# A nanobody against a Chloroflexota 4Fe-4S ferredoxin-type protein

Target sequence: MSPLSARTDVPRIDDDRCRCCRRCLAAQTCRYHAFIRFDREEPPVIDAARCGGCRICIPACPFDAVLPPNGRDLPPW

Starting nanobody: QVQLVESGGGLVQAGGSLRLSCAASGRTFPIITMGWFRQAPGKERDIVAAINLLTGLTYYADSVKGRFTISRDNAKNTVYLQMNSLKPEDTAVYYCNARSYDYYNYDYYKSWGQGTQVTVSS

Computed backbone of the complex, before any changes:
């Protein structure tokens, strides 16, 4: 684990799973305010400069739309 | 791992009410989200409601908004689904779900209950 893992290893948003909720449950857990939303009808983007790498937003989305970084943490089943 | 125990299902007439409970137990890191899903015969399991246990923020499927309320008792690691104004189309097996995170190993866990049958007759 690098000392700056949050900068190169941030969670990703799966556009197909995201329901574009008005109150995003995952964004509400982010203490770094790293979820950026440019349009209500589009999924948020995670700002790598703000993300602290805690990944607690991943289990916060009931639609599994917040994915672990780099695909290697793909949900098994 | 988190173990989930559901209760409160049954047979009820249309217009009636039921309250489902889901108690979470087991040694694990904090549970982040709990929710209720349902599966009717021949259909895929679909979300009904969810609650974030850190913030209290809730989500409801459009088909249940205004009729169902998800709530929590943090002291007991328990969530409830109050189902009012029940309709025959609410007939399904209702499953509790919990999502937790192992902060030390960066592992994610989804846990499901056994399901409880809700049947709404006309």
């Amino acid at each position: 684990m690098s000392p700056l893992s949050a900068r190169t290893d941030v969670p990703r948003i799966d556009d197909d799973r995201c329901r574009c909720c008005r109150r995003c449950l995952a964004a509400q857990t982010c203490r770094y305010h790293a979820f950026i939303r440019f349009d209500r009808e589009e999924p948020p983007v995670i700002d790598a400069a703000r993300c602290g790498g805690c990944r607690i937003c991943i289990p916060a989305c009931p639609f599994d739309a917040v994915l672990p970084p780099n695909g290697r943490d793909l949900p098994p089943w | 791992q988190v173990q989930l125990v559901e209760s409160g299902g049954g047979l009820v007439q249309a217009g009636g009410s039921l309250r489902l409970s889901c108690a979470a137990s087991g040694r694990t890191f904090p549970i982040i989200t709990m929710g209720w899903f349902r599966q009717a015969p021949g259909k895929e399991r679909d979300i009904v409601a969810a609650i974030n246990l850190l913030t209290g923020l809730t989500y409801y499927a459009d088909s249940v908004k205004g009729r169902f309320t998800i709530s929590r008792d943090n002291a007991k690691n328990t969530v409830y689904l109050q189902m009012n104004s029940l309709k025959p189309e609410d007939t399904a097996v209702y499953y509790c779900n919990a999502r937790s995170y192992d902060y030390y190993n960066y592992d994610y866990y989804k846990s499901w209950g056994q399901g409880t049958q809700v049947t709404v007759s006309s």

The site on this ferredoxin-type domain combined helical residues, including Leu25, Ile56, Pro59 and Ala60, with loop residues such as Arg55, Pro62, Phe63 and Asp64. All structures and binding outcomes here were computed, not measured. Numbering runs sequentially along each chain, without an antibody scheme. Every change was made in the nanobody, and each design was compared with its parent, the best design so far.

## The Pro59 helix and its neighboring loops

Tyr108His replaced a CDR3 ring that lay against target Arg55, Ile58, Pro59 and Pro68. It was predicted to be beneficial and was kept. Histidine retained Ile58 and Pro59, while nanobody Tyr101 reached target Ile56, so the smaller ring may have let the loop settle better.

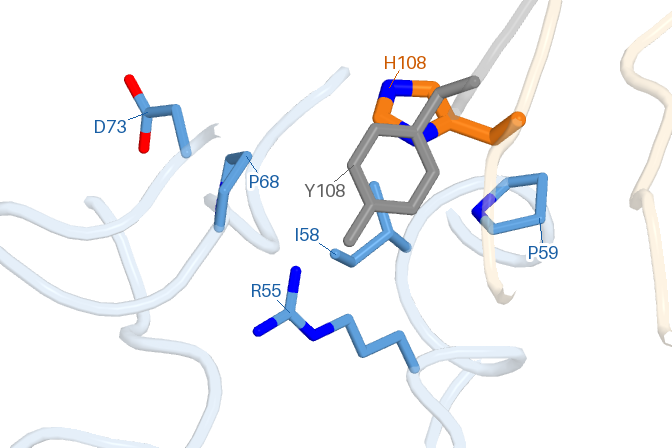
Tyr108His near target Arg55, Ile58, Pro59 and Pro68, with the old side chain gray, the new one orange and target residues blue. Here and below, any dashes link polar atoms that lie close in one sampled model; a bond that most other predictions lack is treated as absent in the text.

Ile32Phe and Tyr59Arg came together. In CDR1, Ile32 had rested on target Ile56, Pro59 and Ala60; in CDR2, Tyr59 had covered target Cys21 and Phe63. The pair was predicted to weaken binding greatly, and no reliable complex emerged. Crowding at position 32 or charge at 59 could have been responsible.

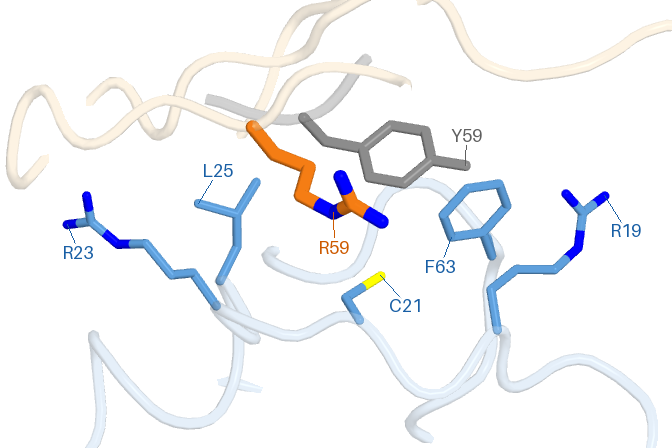
Tyr59Arg with target Arg19, Cys21, Arg23, Leu25 and Phe63.

Ala50Leu enlarged the CDR2 side chain touching target Pro62. This was predicted to be strongly deleterious. The model could not place the nanobody with confidence, which suggested that there was little room beyond a methyl group.

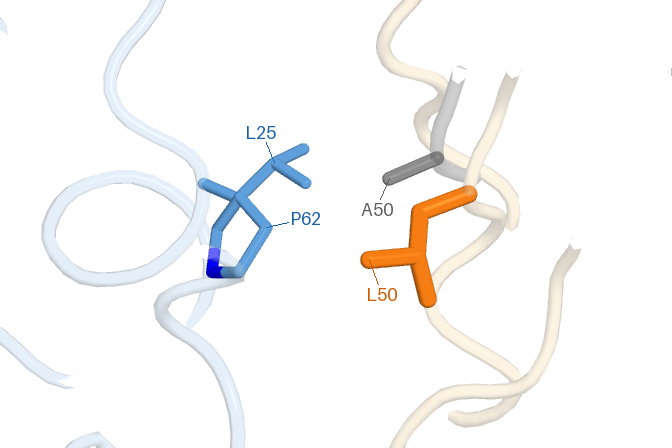
Ala50Leu with target Leu25 and Pro62.

Tyr106Ser removed a CDR3 ring that only grazed target Gly53, Cys54 and Arg55. Binding was predicted to weaken. Serine still brushed Arg55, and such faint contacts did not explain the loss.

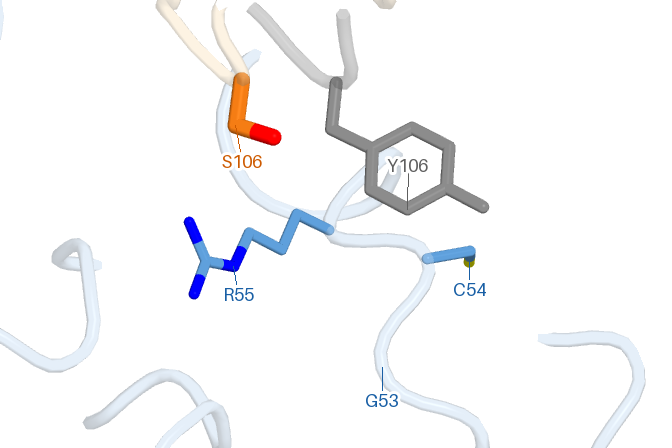
Tyr106Ser with target Gly53, Cys54 and Arg55.

## The Leu25 helix and the Asp64 edge

Asn52Leu and Thr58Ser altered CDR2, where Asn52 leaned on target Leu25 and Thr58 hardly reached it. Together they were predicted to strengthen binding, and both entered the parent. Leu52 spread across target Leu25, Gln28 and Thr29, while Ser58 stayed marginal. Added nonpolar packing was a plausible cause, although neither change was tested alone.

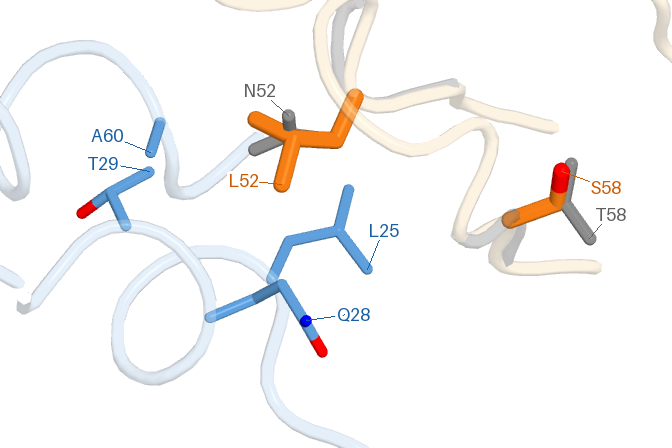
Asn52Leu and Thr58Ser with target Leu25, Gln28, Thr29 and Ala60.

Lys110His changed a CDR3 residue that formed a salt bridge with target Asp64. The swap was predicted to be deleterious. Histidine offered a hydrogen bond instead, but being mostly uncharged, it was probably a poorer partner for the carboxylate.

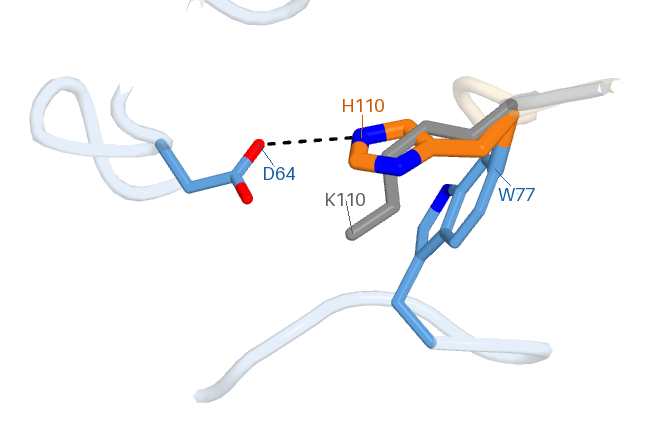
Lys110His with target Asp64 and Trp77.

Leu54Arg involved a CDR2 position with no consistent target contact in this parent. It was predicted to be neutral and was not kept. Arginine merely skimmed target Gln28 and Thr29, as expected of an exposed rim position.

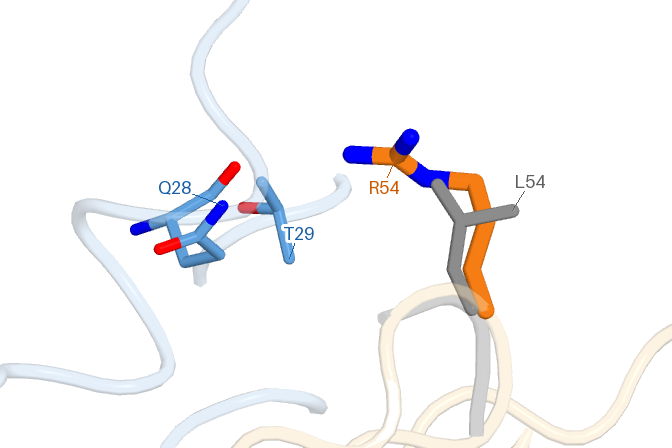
Leu54Arg with target Gln28 and Thr29.

## CDR1 and CDR3 along the Ile56–Ala60 stretch

Ile32His revisited the side chain seated on target Ile56, Pro59 and Ala60. It was predicted to weaken binding severely. Histidine held only Pro59, and a regained hydrogen bond from nanobody Thr33 to that proline's backbone did not compensate. A polar ring apparently suited this nonpolar patch poorly.

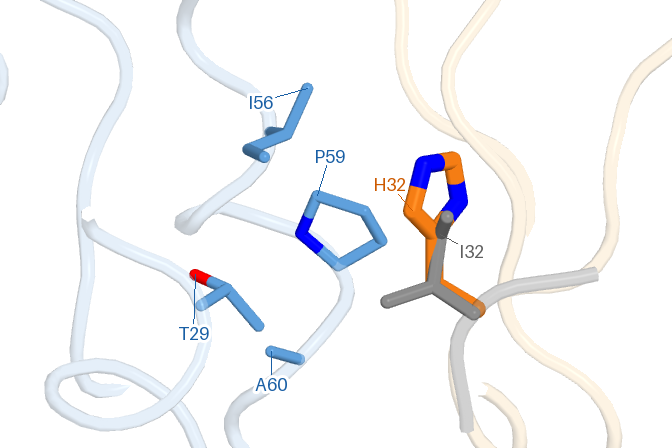
Ile32His with target Thr29, Ile56, Pro59 and Ala60.

Ser100Gln lengthened a CDR3 residue that scarcely met target Pro59. The change was predicted to be beneficial and was carried forward. Glutamine made no firmer contact, but nanobody Tyr106 now packed against target Ile58 and Pro68, and Tyr109 against Pro59, while His108 withdrew. The benefit therefore seemed indirect, through the shape of the loop.

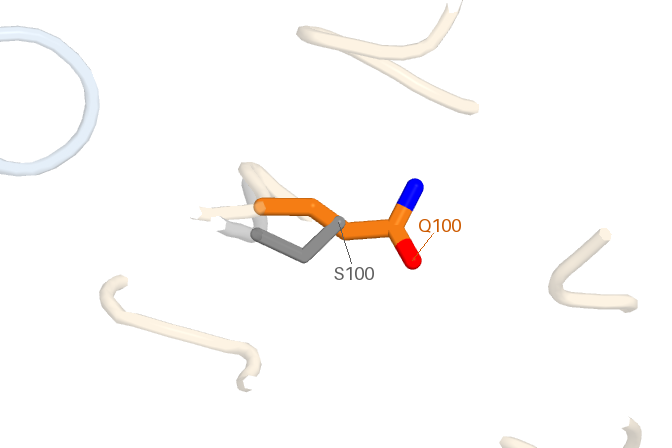
Ser100Gln, with no target residue near enough to be drawn.

Ile32Val was paired with Tyr106Arg. Ile32 still sat on target Ile56, Pro59 and Ala60, and Tyr106 on target Ile58, Pro68 and Pro75. The combination was predicted to be neutral, so the parent stayed. Valine preserved the isoleucine's contacts, as a similar branched side chain might, and arginine hydrogen-bonded to the backbone of target Gly53. Nanobody His108 returned to the surface as Tyr109 lost contacts, perhaps an even trade.

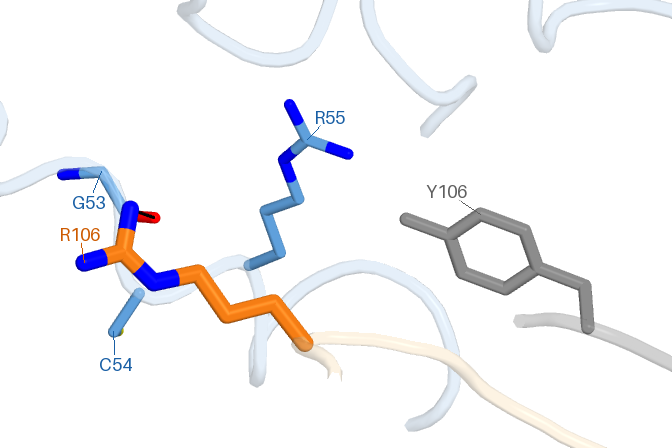
Tyr106Arg with target Gly53, Cys54 and Arg55, the old nanobody overlaid on the new pose.

## From the Pro62 loop to the C-terminal tail

Ala50Ser and Tyr103Thr changed the methyl group on target Pro62 and a CDR3 ring lightly touching target Gly53, Cys54 and Arg55. They were predicted to be deleterious. Serine still met Pro62, threonine had no lasting contact, and nanobody Tyr106 and Tyr109 lost some packing. Either a buried hydroxyl or a shifted CDR3 could have been the cost.

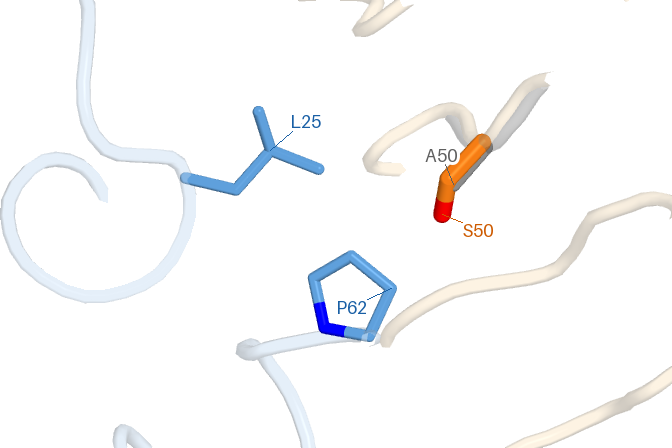
Ala50Ser with target Leu25 and Pro62.

Tyr59Ser took away the ring covering target Cys21 and Phe63. On its own, this was predicted to weaken binding. Serine only brushed target Cys21, Arg23 and Leu25, probably leaving a hydrophobic surface uncovered.

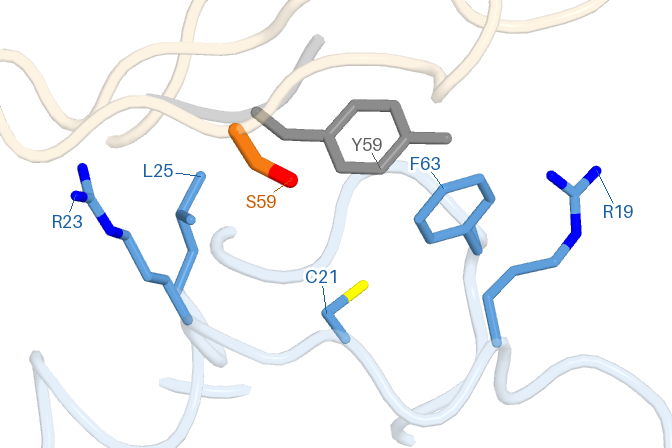
Tyr59Ser with target Arg19, Cys21, Arg23, Leu25 and Phe63.

Thr55Ile accompanied Tyr109Lys. Thr55 in CDR2 had touched target Gln28, while Tyr109 had packed against target Ile58, Pro59, Leu74 and Pro75 and hydrogen-bonded to Asp64. This design was predicted to weaken binding. Isoleucine kept Gln28, but lysine found no stable partner. The missing ring was the likelier cause, though nanobody Leu52 and Tyr106 also lost contacts.

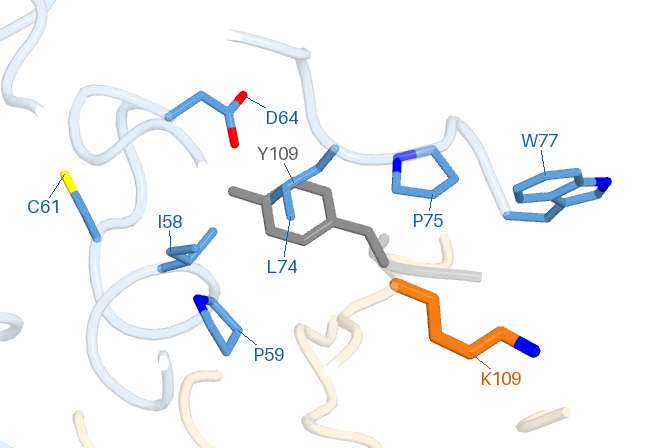
Tyr109Lys with target Ile58, Pro59, Asp64, Leu74 and Pro75.

Tyr106Lys replaced the ring on target Ile58, Pro68 and Pro75. It was predicted to be neutral and was not retained. Lysine hovered by target Gly53, Cys54 and Arg55, and nanobody Tyr109 lost contacts. New ones may have compensated: nanobody Tyr59 reached target Arg19, Tyr103 reached Ile56, and His108 reached Ile58.

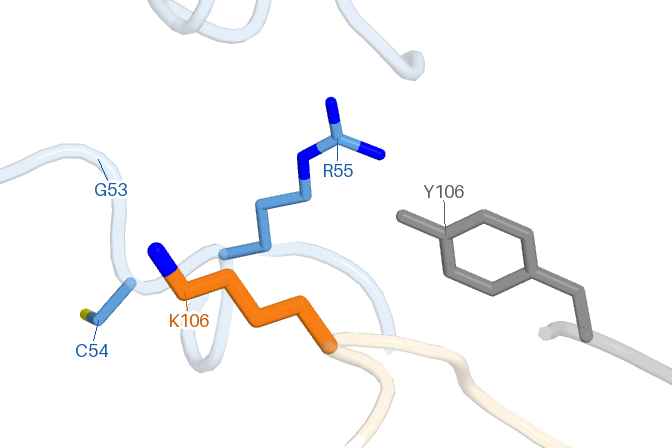
Tyr106Lys with target Gly53, Cys54 and Arg55, the old nanobody overlaid on the new pose.

## The base of CDR3 and the Cys54–Asp64 segment

Ala50Phe and Arg99Met both changed residues facing target Pro62. Arg99 had also packed against target Pro59, hydrogen-bonded to the Cys61 and Pro62 backbone, and formed a salt bridge with Asp64. The pair was predicted to be highly deleterious. Phenylalanine still touched Pro62, but methionine kept only Pro59, and the salt bridge from nanobody Asp46 to target Arg19 disappeared. Excess bulk and lost polar bonds were both plausible causes.

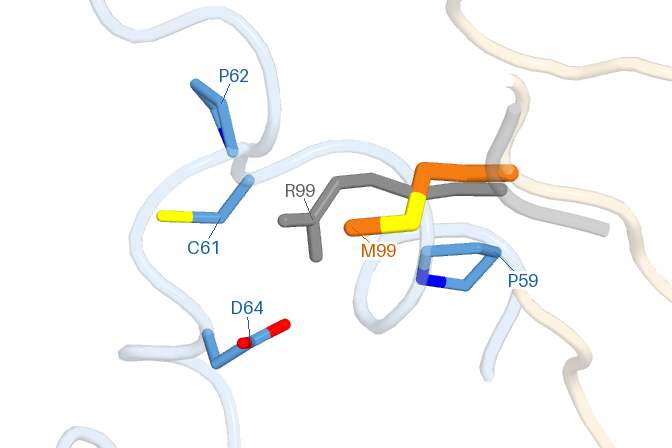
Arg99Met with target Pro59, Cys61, Pro62 and Asp64.

Arg99Thr changed that arginine alone, with its links to target Pro59, Cys61, Pro62 and Asp64. Binding was predicted to weaken sharply. Threonine likewise retained only Pro59, and the Asp46 salt bridge was lost again. Arginine's reach and charge seemed necessary to engage the backbone carbonyls and Asp64 together.

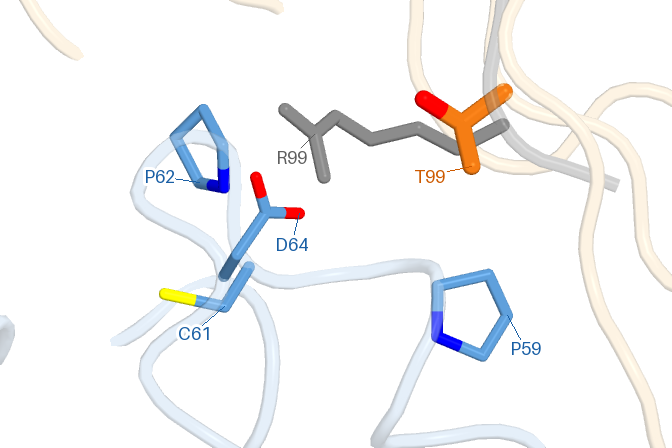
Arg99Thr with target Pro59, Cys61, Pro62 and Asp64.

Thr55Ser was combined with Tyr101Phe. Thr55 had rested on target Gln28; Tyr101 had packed against target Arg55, Ile56 and Pro59 and hydrogen-bonded to the Cys54 backbone. The result was predicted to be neutral, leaving the parent in place. Serine loosened from Gln28, while phenylalanine kept the packing without the hydrogen bond, suggesting that the ring mattered more than its hydroxyl.

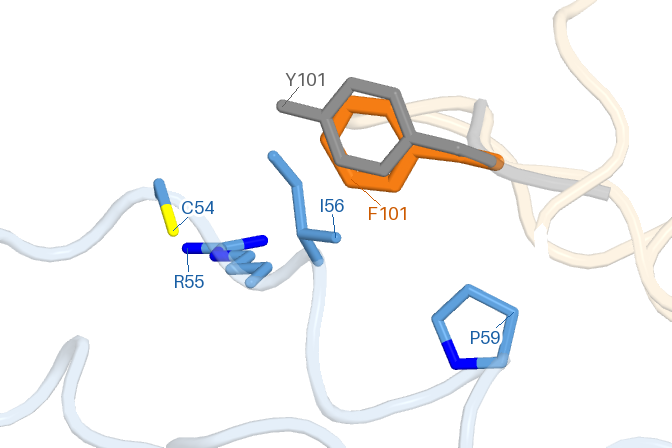
Tyr101Phe with target Cys54, Arg55, Ile56 and Pro59.

Gln100Gly removed a side chain from a residue just grazing target Pro59. It was predicted to be deleterious. That faint contact persisted, but nanobody Tyr101 lost target Cys54 and Ile56, and Tyr106 lost Ile58. Like serine before it, glycine may have supported the loop less well than glutamine.

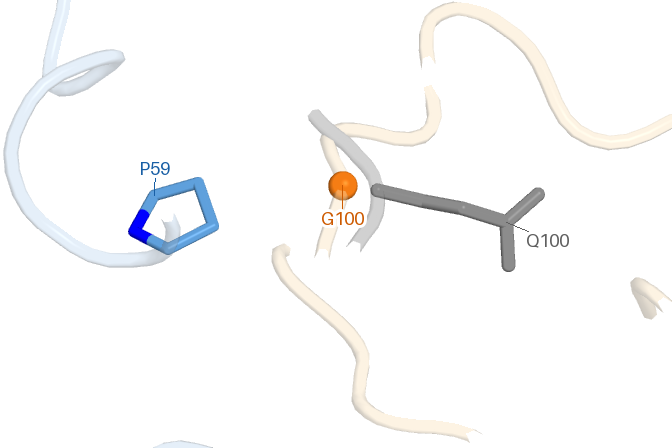
Gln100Gly with target Pro59.

## The interface as a whole

The best design carried Asn52Leu, Thr58Ser, Ser100Gln and Tyr108His. It was predicted to bind far more strongly than the start, with a confidently modelled interface.

Final nanobody: QVQLVESGGGLVQAGGSLRLSCAASGRTFPIITMGWFRQAPGKERDIVAAILLLTGLSYYADSVKGRFTISRDNAKNTVYLQMNSLKPEDTAVYYCNARQYDYYNYDHYKSWGQGTQVTVSS

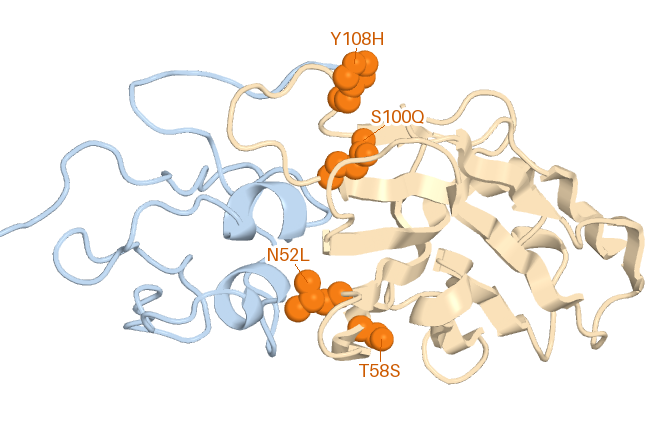
The final complex, with the target pale blue, the nanobody pale orange and side chains that differ from the start as orange spheres.

The predictions favored a nonpolar center with charged anchors beside it. Target Ile56, Pro59 and Ala60 suited a branched aliphatic residue at nanobody position 32, and target Pro62 suited alanine at 50. Target Asp64 was best met by nanobody Arg99 and Lys110.

Elsewhere in the nanobody, the favored designs had an aromatic ring at 101 over target Arg55 and Ile56, Tyr59 over target Phe63, and Leu52 on the Leu25 helix. Tyr109 probably helped by covering target Leu74 and Pro75. Gln100 and His108 appeared to help by shaping CDR3, while position 54 tolerated arginine and 106 tolerated either arginine or lysine.

The predictions argued against rings at 32, bulk at 50, serine at 59 or 106, glycine at 100, and giving up the positive charge at 99 or 110.